Side-chain substitutions in a nanobody modelled against an AraC family regulator

The target is an AraC family transcriptional regulator from Cytophagales, possibly a single domain of it, with the sequence: MKLLSITDFKDYSFDKKCDVVTIYSNYIMHREFPNGKAYLYHTGSFFIEVLYSSLHRKIQTINAFDDVRMLAPYAETVSLADLNF

The starting binder is a nanobody of 116 residues: QVQLVESGGGLVQPGGRLRLSCAASGFTLIPSQMQWYRQSPGTERELVAAIIFAIELKDYGDSVKGRFTISRDNAKTTVYLEMNSLKPEDTATYYCSALYQRRDYWGRGTQVTVSS

The predicted pose of the binder on its target:
């Protein structure tokens, strides 16, 4: 069994979550907000959101979700030209 | 045991260039990010450049943007700082730092002096 579940991912350490983002996920897009950026990835099964703080110059949180309603903030910033999967 | 070892510092003329290296060892996983800081006597330590591996982000302090480049050697656990168009105000001790398992690790620093 090598399929990654969202439940297993949520229990991973911070550094292991970073490895999943790097190795086992695909970048979709990012959005900017004051003092930071949110990066969106997909593993084939669920989404990963990485919140980067430009104030602290580091990743603050790594979240996972499979509910497409959580994509709403990204829909407002998406250009049709940038949706090339 | 986690270790960060900087090298490549030295004396250079204004307008010159240097390449600093930070060799990391003792990590069982790749650190989530590595960065360069610098400090001159009587000043607070300032961020020079950061590389956040998972999101492939490079970030720079305003005073070095466009002149310095942070990079990584994938074949080695080494991070570099390429410094171009050096100015006397870049004179400082440069420190390598890594964020690993929610802790900051620091090297001992390497001196860079920009003077004619």
């Amino acid at each position: 069994m090598k399929l990654l579940s969202i439940t297993d991912f949520k229990d991973y350490s911070f550094d292991k979550k970073c490895d999943v983002v790097t190795i086992y996920s695909n970048y979709i897009m990012h959005r900017e907000f004051p003092n930071g950026k949110a990066y969106l990835y997909h593993t084939g099964s669920f989404f990963i959101e990485v919140l980067y703080s430009s104030l602290h110059r580091k990743i603050q949180t790594i979240n996972a979700f499979d509910d497409v309603r959580m994509l709403a903030p990204y829909a407002e910033t998406v250009s049709l030209a940038d949706l090339n999967f | 045991q986690v270790q960060l070892v900087e090298s490549g510092g030295g004396l250079v003329q204004p307008g010159g260039r240097l390449r600093l290296s930070c060799a990391a060892s003792g990590f069982t996983l790749i650190p989530s990010q590595m960065q360069w800081y610098r400090q001159s006597p009587g000043t607070e330590r300032e961020l020079v450049a950061a590389i956040i591996f998972a999101i492939e982000l490079k970030d720079y302090g305003d005073s070095v943007k466009g002149r310095f480049t942070i990079s990584r050697d994938n074949a080695k656990t080494t991070v570099y700082l390429e410094m171009n168009s050096l100015k006397p105000e870049d004179t400082a001790t440069y420190y390598c730092s890594a964020l690993y398992q929610r802790r900051d690790y620091w090297g001992r620093g390497t001196q860079v002096t920009v003077s004619s």

Both chains are numbered sequentially, without an antibody numbering scheme. The target site combines a helical stretch from Phe14 to Thr22, preceded by Ser13, with strands bearing Tyr39, Tyr41, Val50, Tyr52 and Arg57 through Gln60. The binder's CDR2 lies mainly against the strands, while CDR1 and CDR3 reach both Asp15 and Lys58 of the target. All structures and outcomes here come from computation, and none is measured in an assay. Each step is compared with the baseline, the best design up to that point.

The first step combines Ser32Gly in CDR1 with Phe53Tyr in CDR2, and the bottom line is poorer predicted binding. Glycine gives up the serine's contact with target Phe14, while the tyrosine settles against target Thr22, which phenylalanine only grazes. Binder Asp104 gains a salt bridge to target Lys58, but binder Ala54 loses target Val21. The cost cannot be assigned to either substitution, and neither is kept.

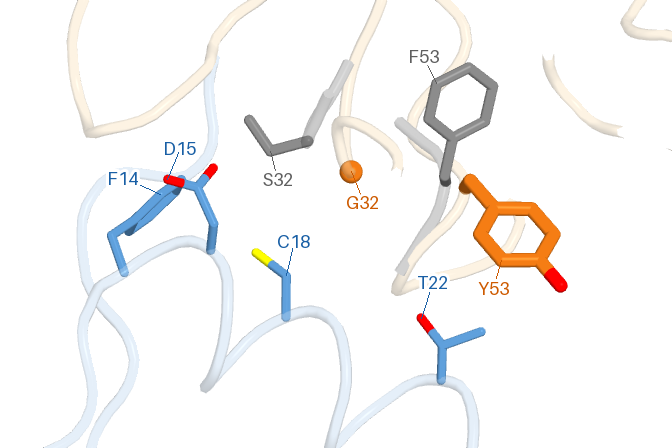
Ser32Gly and Phe53Tyr near target Phe14, Asp15, Cys18 and Thr22, with old side chains in gray, new ones in orange and target residues in blue. These views use one predicted model apiece and draw its polar contacts as dashes; the discussion ignores those that don't recur across predictions.

The Ile55Tyr variant is predicted to be a much weaker binder than the baseline. This CDR2 isoleucine nestles among target Tyr39, Tyr41, Val50 and Tyr52, and with tyrosine in its place the complex cannot be reliably modelled. The hydrophobic patch plausibly suits a compact aliphatic group and lacks room for a phenol ring.

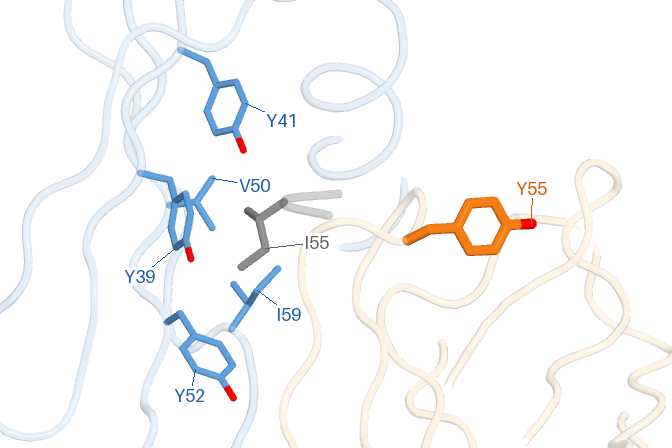
Ile55Tyr laid onto the baseline pose, with target Tyr39, Tyr41, Val50, Tyr52 and Ile59.

Ile30Lys, in CDR1, probably improves binding, according to the model. Neither side chain makes a persistent contact with the target at this stage, so the contacts do not explain the gain. Lys30 enters the baseline.

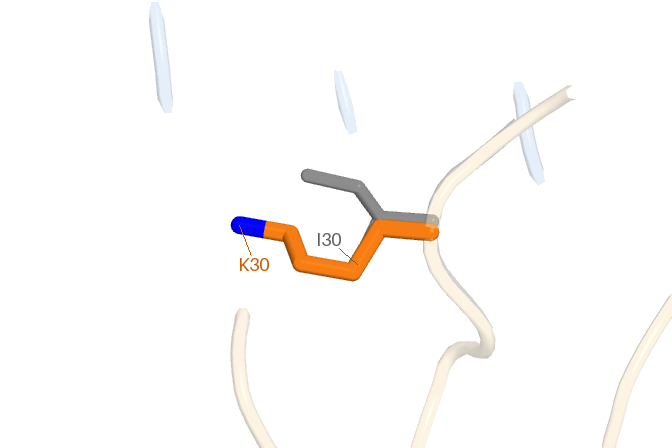
Ile30Lys, with no target residue near enough to be drawn.

The variant carrying Tyr100His and Gln101Glu in CDR3 is expected to bind more tightly than the baseline. Histidine hydrogen-bonds to target Asp15, which tyrosine only brushes. Glu101 retains the glutamine's backbone hydrogen bond to Asp15 and adds bonds to target Ser13 and the backbone of Phe14 and Asp15. Backbone amides near the start of a helix are good partners for a carboxylate, which may offset the nearby negative charge of Asp15. Binder Leu29 also meets target Asp15 and Lys16, and binder Arg102 bonds to the backbone of target Ile59. Both substitutions are carried forward, their individual shares unresolved.

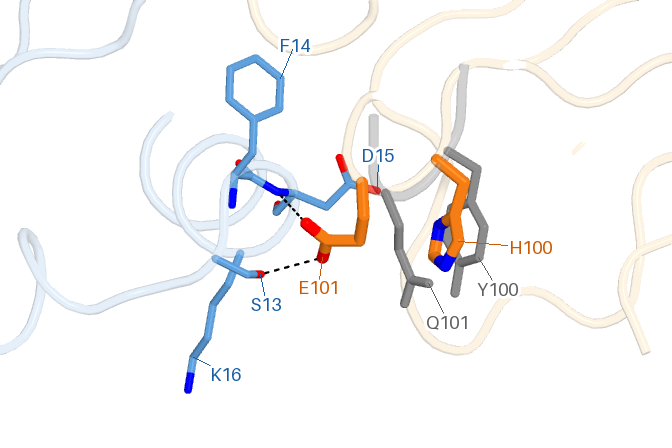
Tyr100His and Gln101Glu beside target Ser13, Phe14, Asp15 and Lys16.

For Lys58Ile in the binder's CDR2, the bottom line is essentially unchanged predicted binding. Neither residue holds a lasting contact with the target, which fits the indifference to losing a charge here. The baseline keeps its lysine.

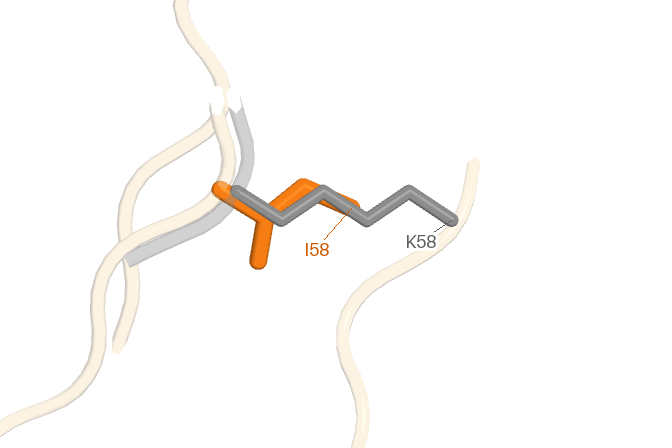
Binder Lys58Ile, with no target residue within drawing range.

The variant with Pro31Ile in CDR1 and Leu99Glu in CDR3 is a stronger predicted binder than the baseline. Leu99 merely rests against target Lys58, whereas glutamate forms a salt bridge with it. Ile31 loses the proline's faint contact with target Asp15. Further salt bridges appear from binder Lys30 to target Asp19 and from binder Asp104 to target Lys58, while binder Leu29 releases Asp15 and Lys16 and binder Ala54 releases Val21. Better charge pairing is a likely explanation, though removing the proline may also help by letting CDR1 adjust. Both substitutions join the baseline.

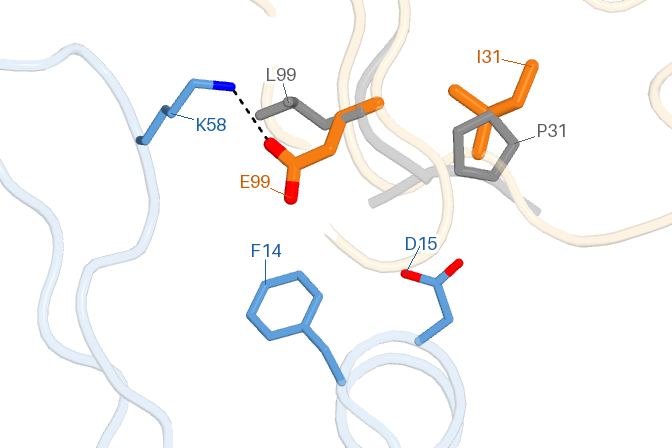
Pro31Ile and Leu99Glu with target Phe14, Asp15 and Lys58.

Asp59Val in CDR2, together with Glu101Gln, probably impairs binding severely in the model, which finds no dependable arrangement of the complex. Valine can supply neither the aspartate's hydrogen bond to target Tyr52 nor its salt bridge to target Arg57, and glutamine removes the charge beside target Ser13. Earlier designs accommodate Gln101, so suspicion falls on the valine, although this step does not isolate it.

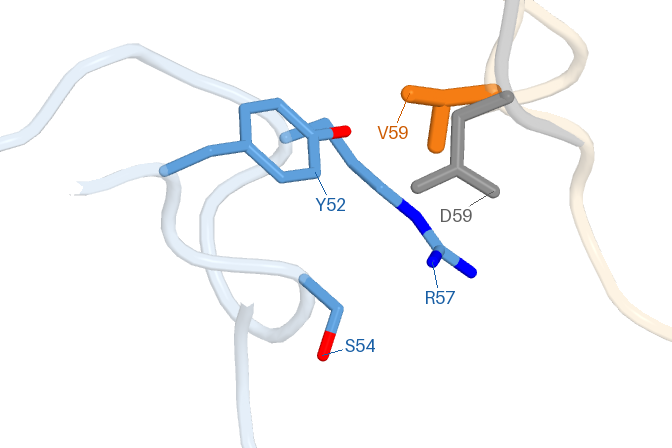
Asp59Val laid onto the baseline pose, near target Tyr52, Ser54 and Arg57.

The Glu99Tyr variant is expected to bind far less tightly than the baseline. The ring lies against target Phe14 and Lys58, but the salt bridge to Lys58 is gone, as is that between binder Lys30 and target Asp19. Binder Ser32 moves from target Phe14 to Asp15 and Cys18, and binder Arg102 bonds to the backbone of target Gln60. Added aromatic contact seems a poor exchange for charge pairing here.

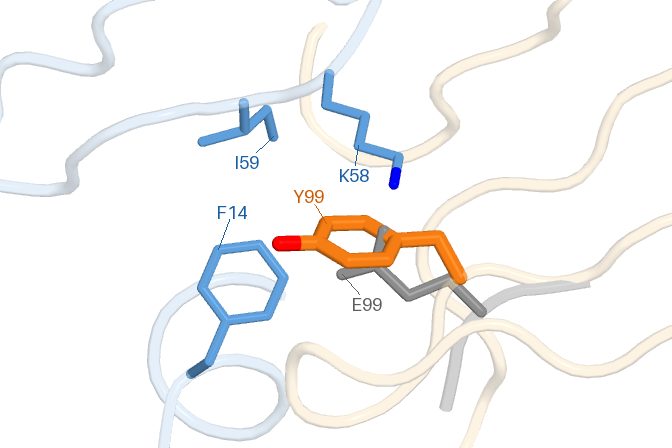
Glu99Tyr with target Phe14, Lys58 and Ile59.

The bottom line on Gln33Glu in CDR1 with Glu101Ser is much poorer predicted binding, with no trustworthy placement of the binder. Gln33 hydrogen-bonds to the backbone of target Arg57 and leans on target Lys58. Glutamate might seem suited to these basic neighbours, but it cannot donate a hydrogen bond as an amide can. Serine, meanwhile, may be too short to reproduce the bonds of Glu101 around target Ser13. Either change could be responsible.

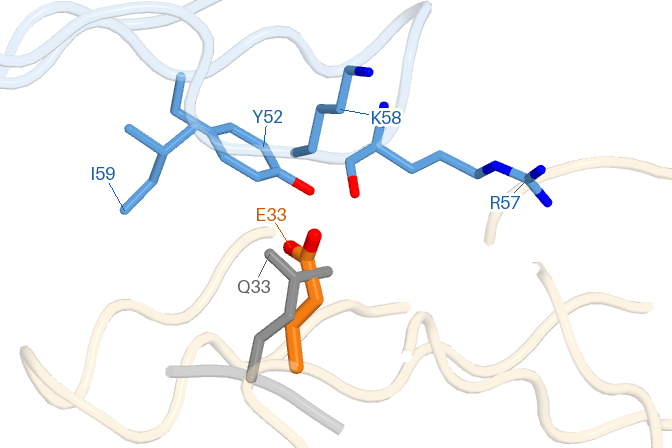
Gln33Glu near target Tyr52, Arg57, Lys58 and Ile59.

The His100Asn variant is computed to be a far weaker binder than the baseline, and its position on the target is uncertain. Histidine hydrogen-bonds to target Asp15. Asparagine is also a donor, but is shorter and lacks a ring. Since earlier designs accommodate tyrosine without that bond, side-chain size or shape may matter as well as polarity.

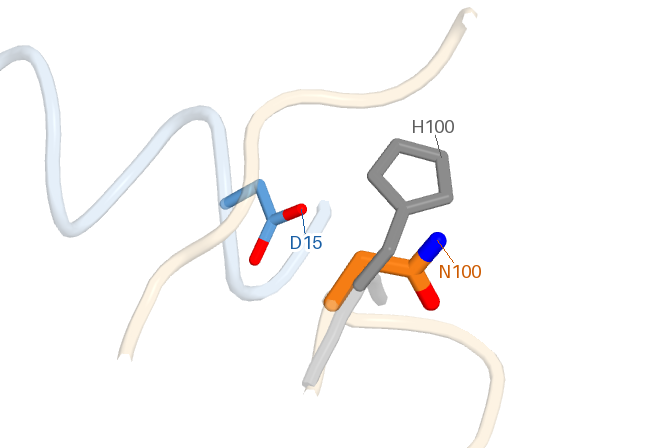
His100Asn laid onto the baseline pose, beside target Asp15.

Glu99Val with Arg102Tyr, both in CDR3, probably impairs binding greatly, judging by the prediction. Valine loses the salt bridge to target Lys58 and finds no stable partner. Tyrosine preserves the arginine's contact with target Phe14 but not its hydrogen bond to the backbone of target Ile59. Binder His100 also loses its bond to target Asp15, and binder Glu101 its bond to Ser13 and its backbone bond to Asp15, suggesting that the pair disturbs the loop as a whole.

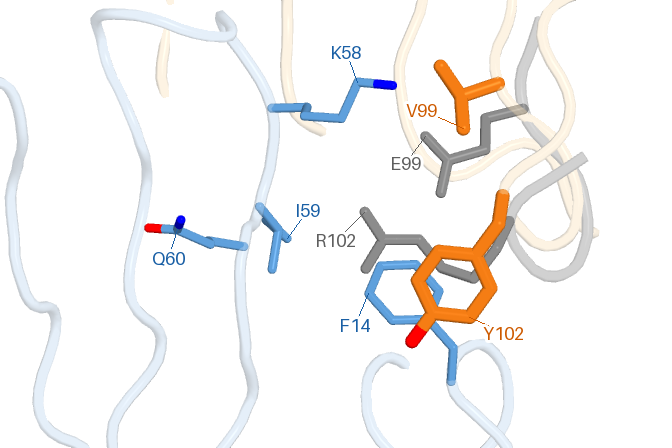
Glu99Val and Arg102Tyr with target Phe14, Lys58, Ile59 and Gln60.

The variant combining Ser32Arg with Ile52Thr in CDR2 should, by prediction, bind less tightly than the baseline. Arginine stays against target Phe14 and adds a salt bridge to Asp15, and threonine still touches target Tyr52 and Ile59. However, the binder shifts: its Gln35 and Tyr37 engage target Arg57 and its Ile55 reaches Cys18, while its Gln33 loses Arg57 and Lys58 and its Lys30 loses the salt bridge to Asp19. The new contacts apparently fail to repay those displaced.

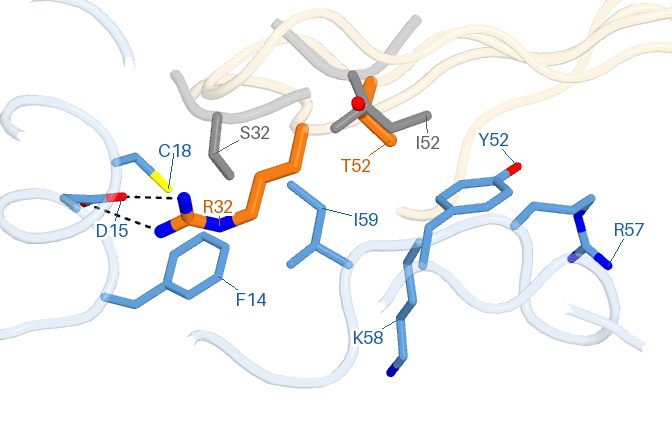
Ser32Arg and Ile52Thr with target Phe14, Asp15, Cys18, Tyr52, Arg57, Lys58 and Ile59.

For Arg102Pro, the bottom line is a large fall in predicted binding. Proline keeps neither the contact with target Phe14 nor the bond to the backbone of target Ile59, and neighbouring binder Glu101 loses hydrogen bonds to target Ser13 and Asp15. The constrained proline backbone may reshape CDR3, compounding the loss of the arginine side chain.

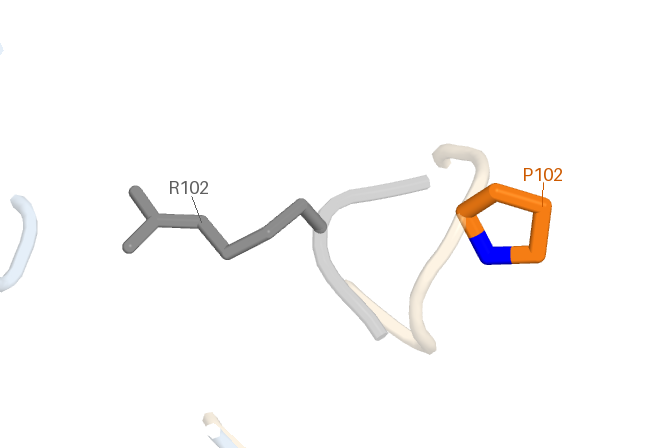
Arg102Pro with the old binder laid onto the new pose and no target residue near enough to be drawn.

The Lys30Ile variant is modelled as a much weaker binder than the baseline. By now the lysine lies against target Asp15 and Asp19 and forms a salt bridge with the latter. Isoleucine still touches Asp19 but cannot pair with its charge, and binder Glu101 loses a bond to the Asp15 backbone. This reversal agrees with the third step and suggests that the acidic face of the helix favors a cation.

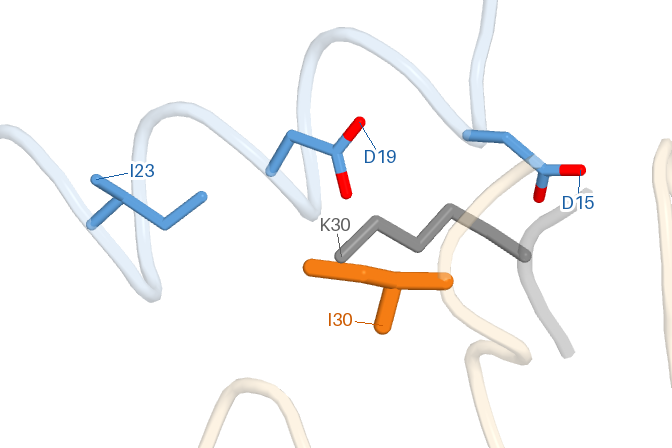
Lys30Ile beside target Asp15, Asp19 and Ile23.

Ile52Met with Asp59Glu, both in CDR2, probably impairs binding substantially, on the computed evidence. Methionine retains target Tyr52 but loses target Ile59. Glutamate keeps the hydrogen bond to Tyr52 and still touches target Arg57, yet forms no salt bridge. Binder Asp104 loses its pairing with target Lys58, and binder Arg102 approaches that like charge while bonding to the Gln60 backbone. Both substitutions are chemically conservative, so precise length and shape appear to matter for at least one of them.

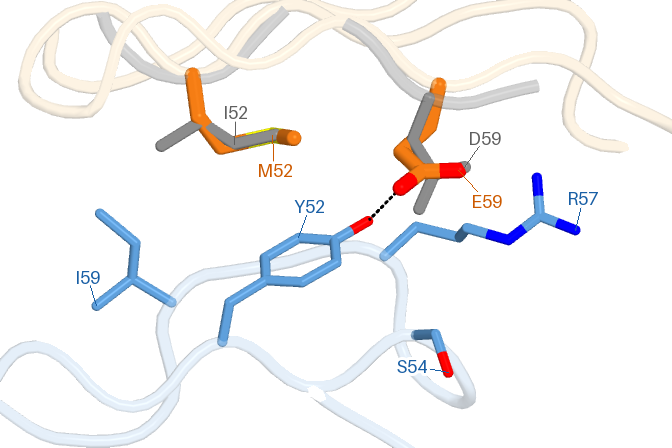
Ile52Met and Asp59Glu with target Tyr52, Ser54, Arg57 and Ile59.

The Ala54Arg variant is expected to bind far less tightly than the baseline, and it yields no credible docked structure. The methyl group of this CDR2 alanine sits against target Cys18, where a long, charged side chain plausibly crowds the helix.

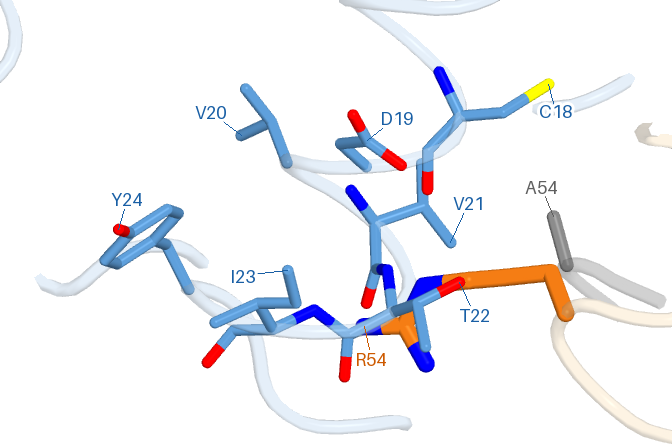
Ala54Arg laid onto the baseline pose, along target residues Cys18 through Tyr24.

The bottom line on Ser32Leu with Ala50Tyr in CDR2 is much poorer predicted binding. Leucine contacts target Cys18 instead of Phe14. Where alanine scarcely reaches target Arg57, tyrosine lies against it and hydrogen-bonds to target Tyr52. Binder Asp59 loses its hold on Arg57 and its bond to Tyr52, although binder Ile52 gains target Lys58 and binder Ile55 gains target Ile59. The ring may be displacing a more valuable partner, but the leucine could also contribute.

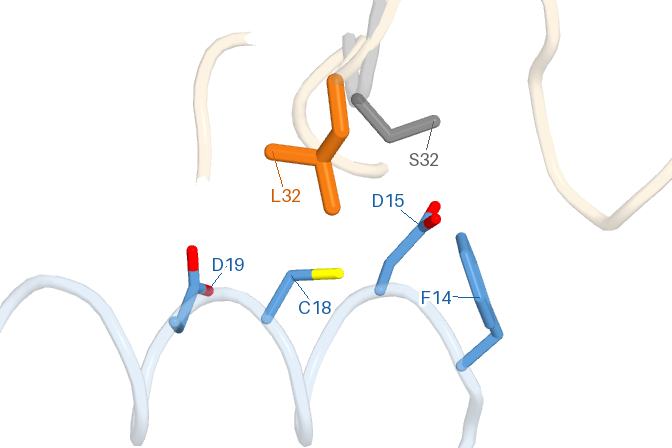
Ser32Leu near target Phe14, Asp15, Cys18 and Asp19.

The best design overall is the baseline reached at the sixth step, carrying Ile30Lys, Pro31Ile, Leu99Glu, Tyr100His and Gln101Glu. Its interface is modelled with confidence, and it is predicted to bind far better than the starting nanobody. Its sequence is: QVQLVESGGGLVQPGGRLRLSCAASGFTLKISQMQWYRQSPGTERELVAAIIFAIELKDYGDSVKGRFTISRDNAKTTVYLEMNSLKPEDTATYYCSAEHERRDYWGRGTQVTVSS

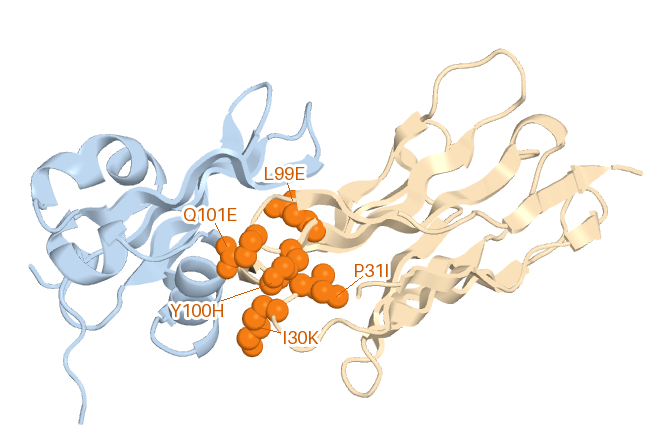
The whole final complex, with the target in pale blue, the binder in pale orange and side chains that differ from the start as orange spheres.

Against the target's strands, the predictions favor compact hydrophobic side chains flanked by well-placed polar ones. Binder Ile55 occupies the tyrosine-rich patch, with Ile52 and Leu57 alongside. Binder Asp59 engages target Tyr52 and Arg57, and binder Gln33 reaches the Arg57 backbone. Positions 33, 52 and 59 are varied only in pairs, so their individual importance is less certain. Target Lys58 prefers an acidic partner at binder position 99, accompanied by Asp104.

Along the helix, the predictions favor lysine at binder position 30 for target Asp19, histidine at 100 for Asp15, and glutamate at 101 for Ser13 and the adjoining backbone. Binder Arg102 links target Phe14 to the Ile59 backbone, and the small Ala54 and Ser32 fit against Cys18 and Phe14 respectively. The predictions disfavor bulky replacements at binder positions 54 and 55, and possibly 32 and 50, along with proline at 102, asparagine at 100, and new contacts gained at the expense of established salt bridges.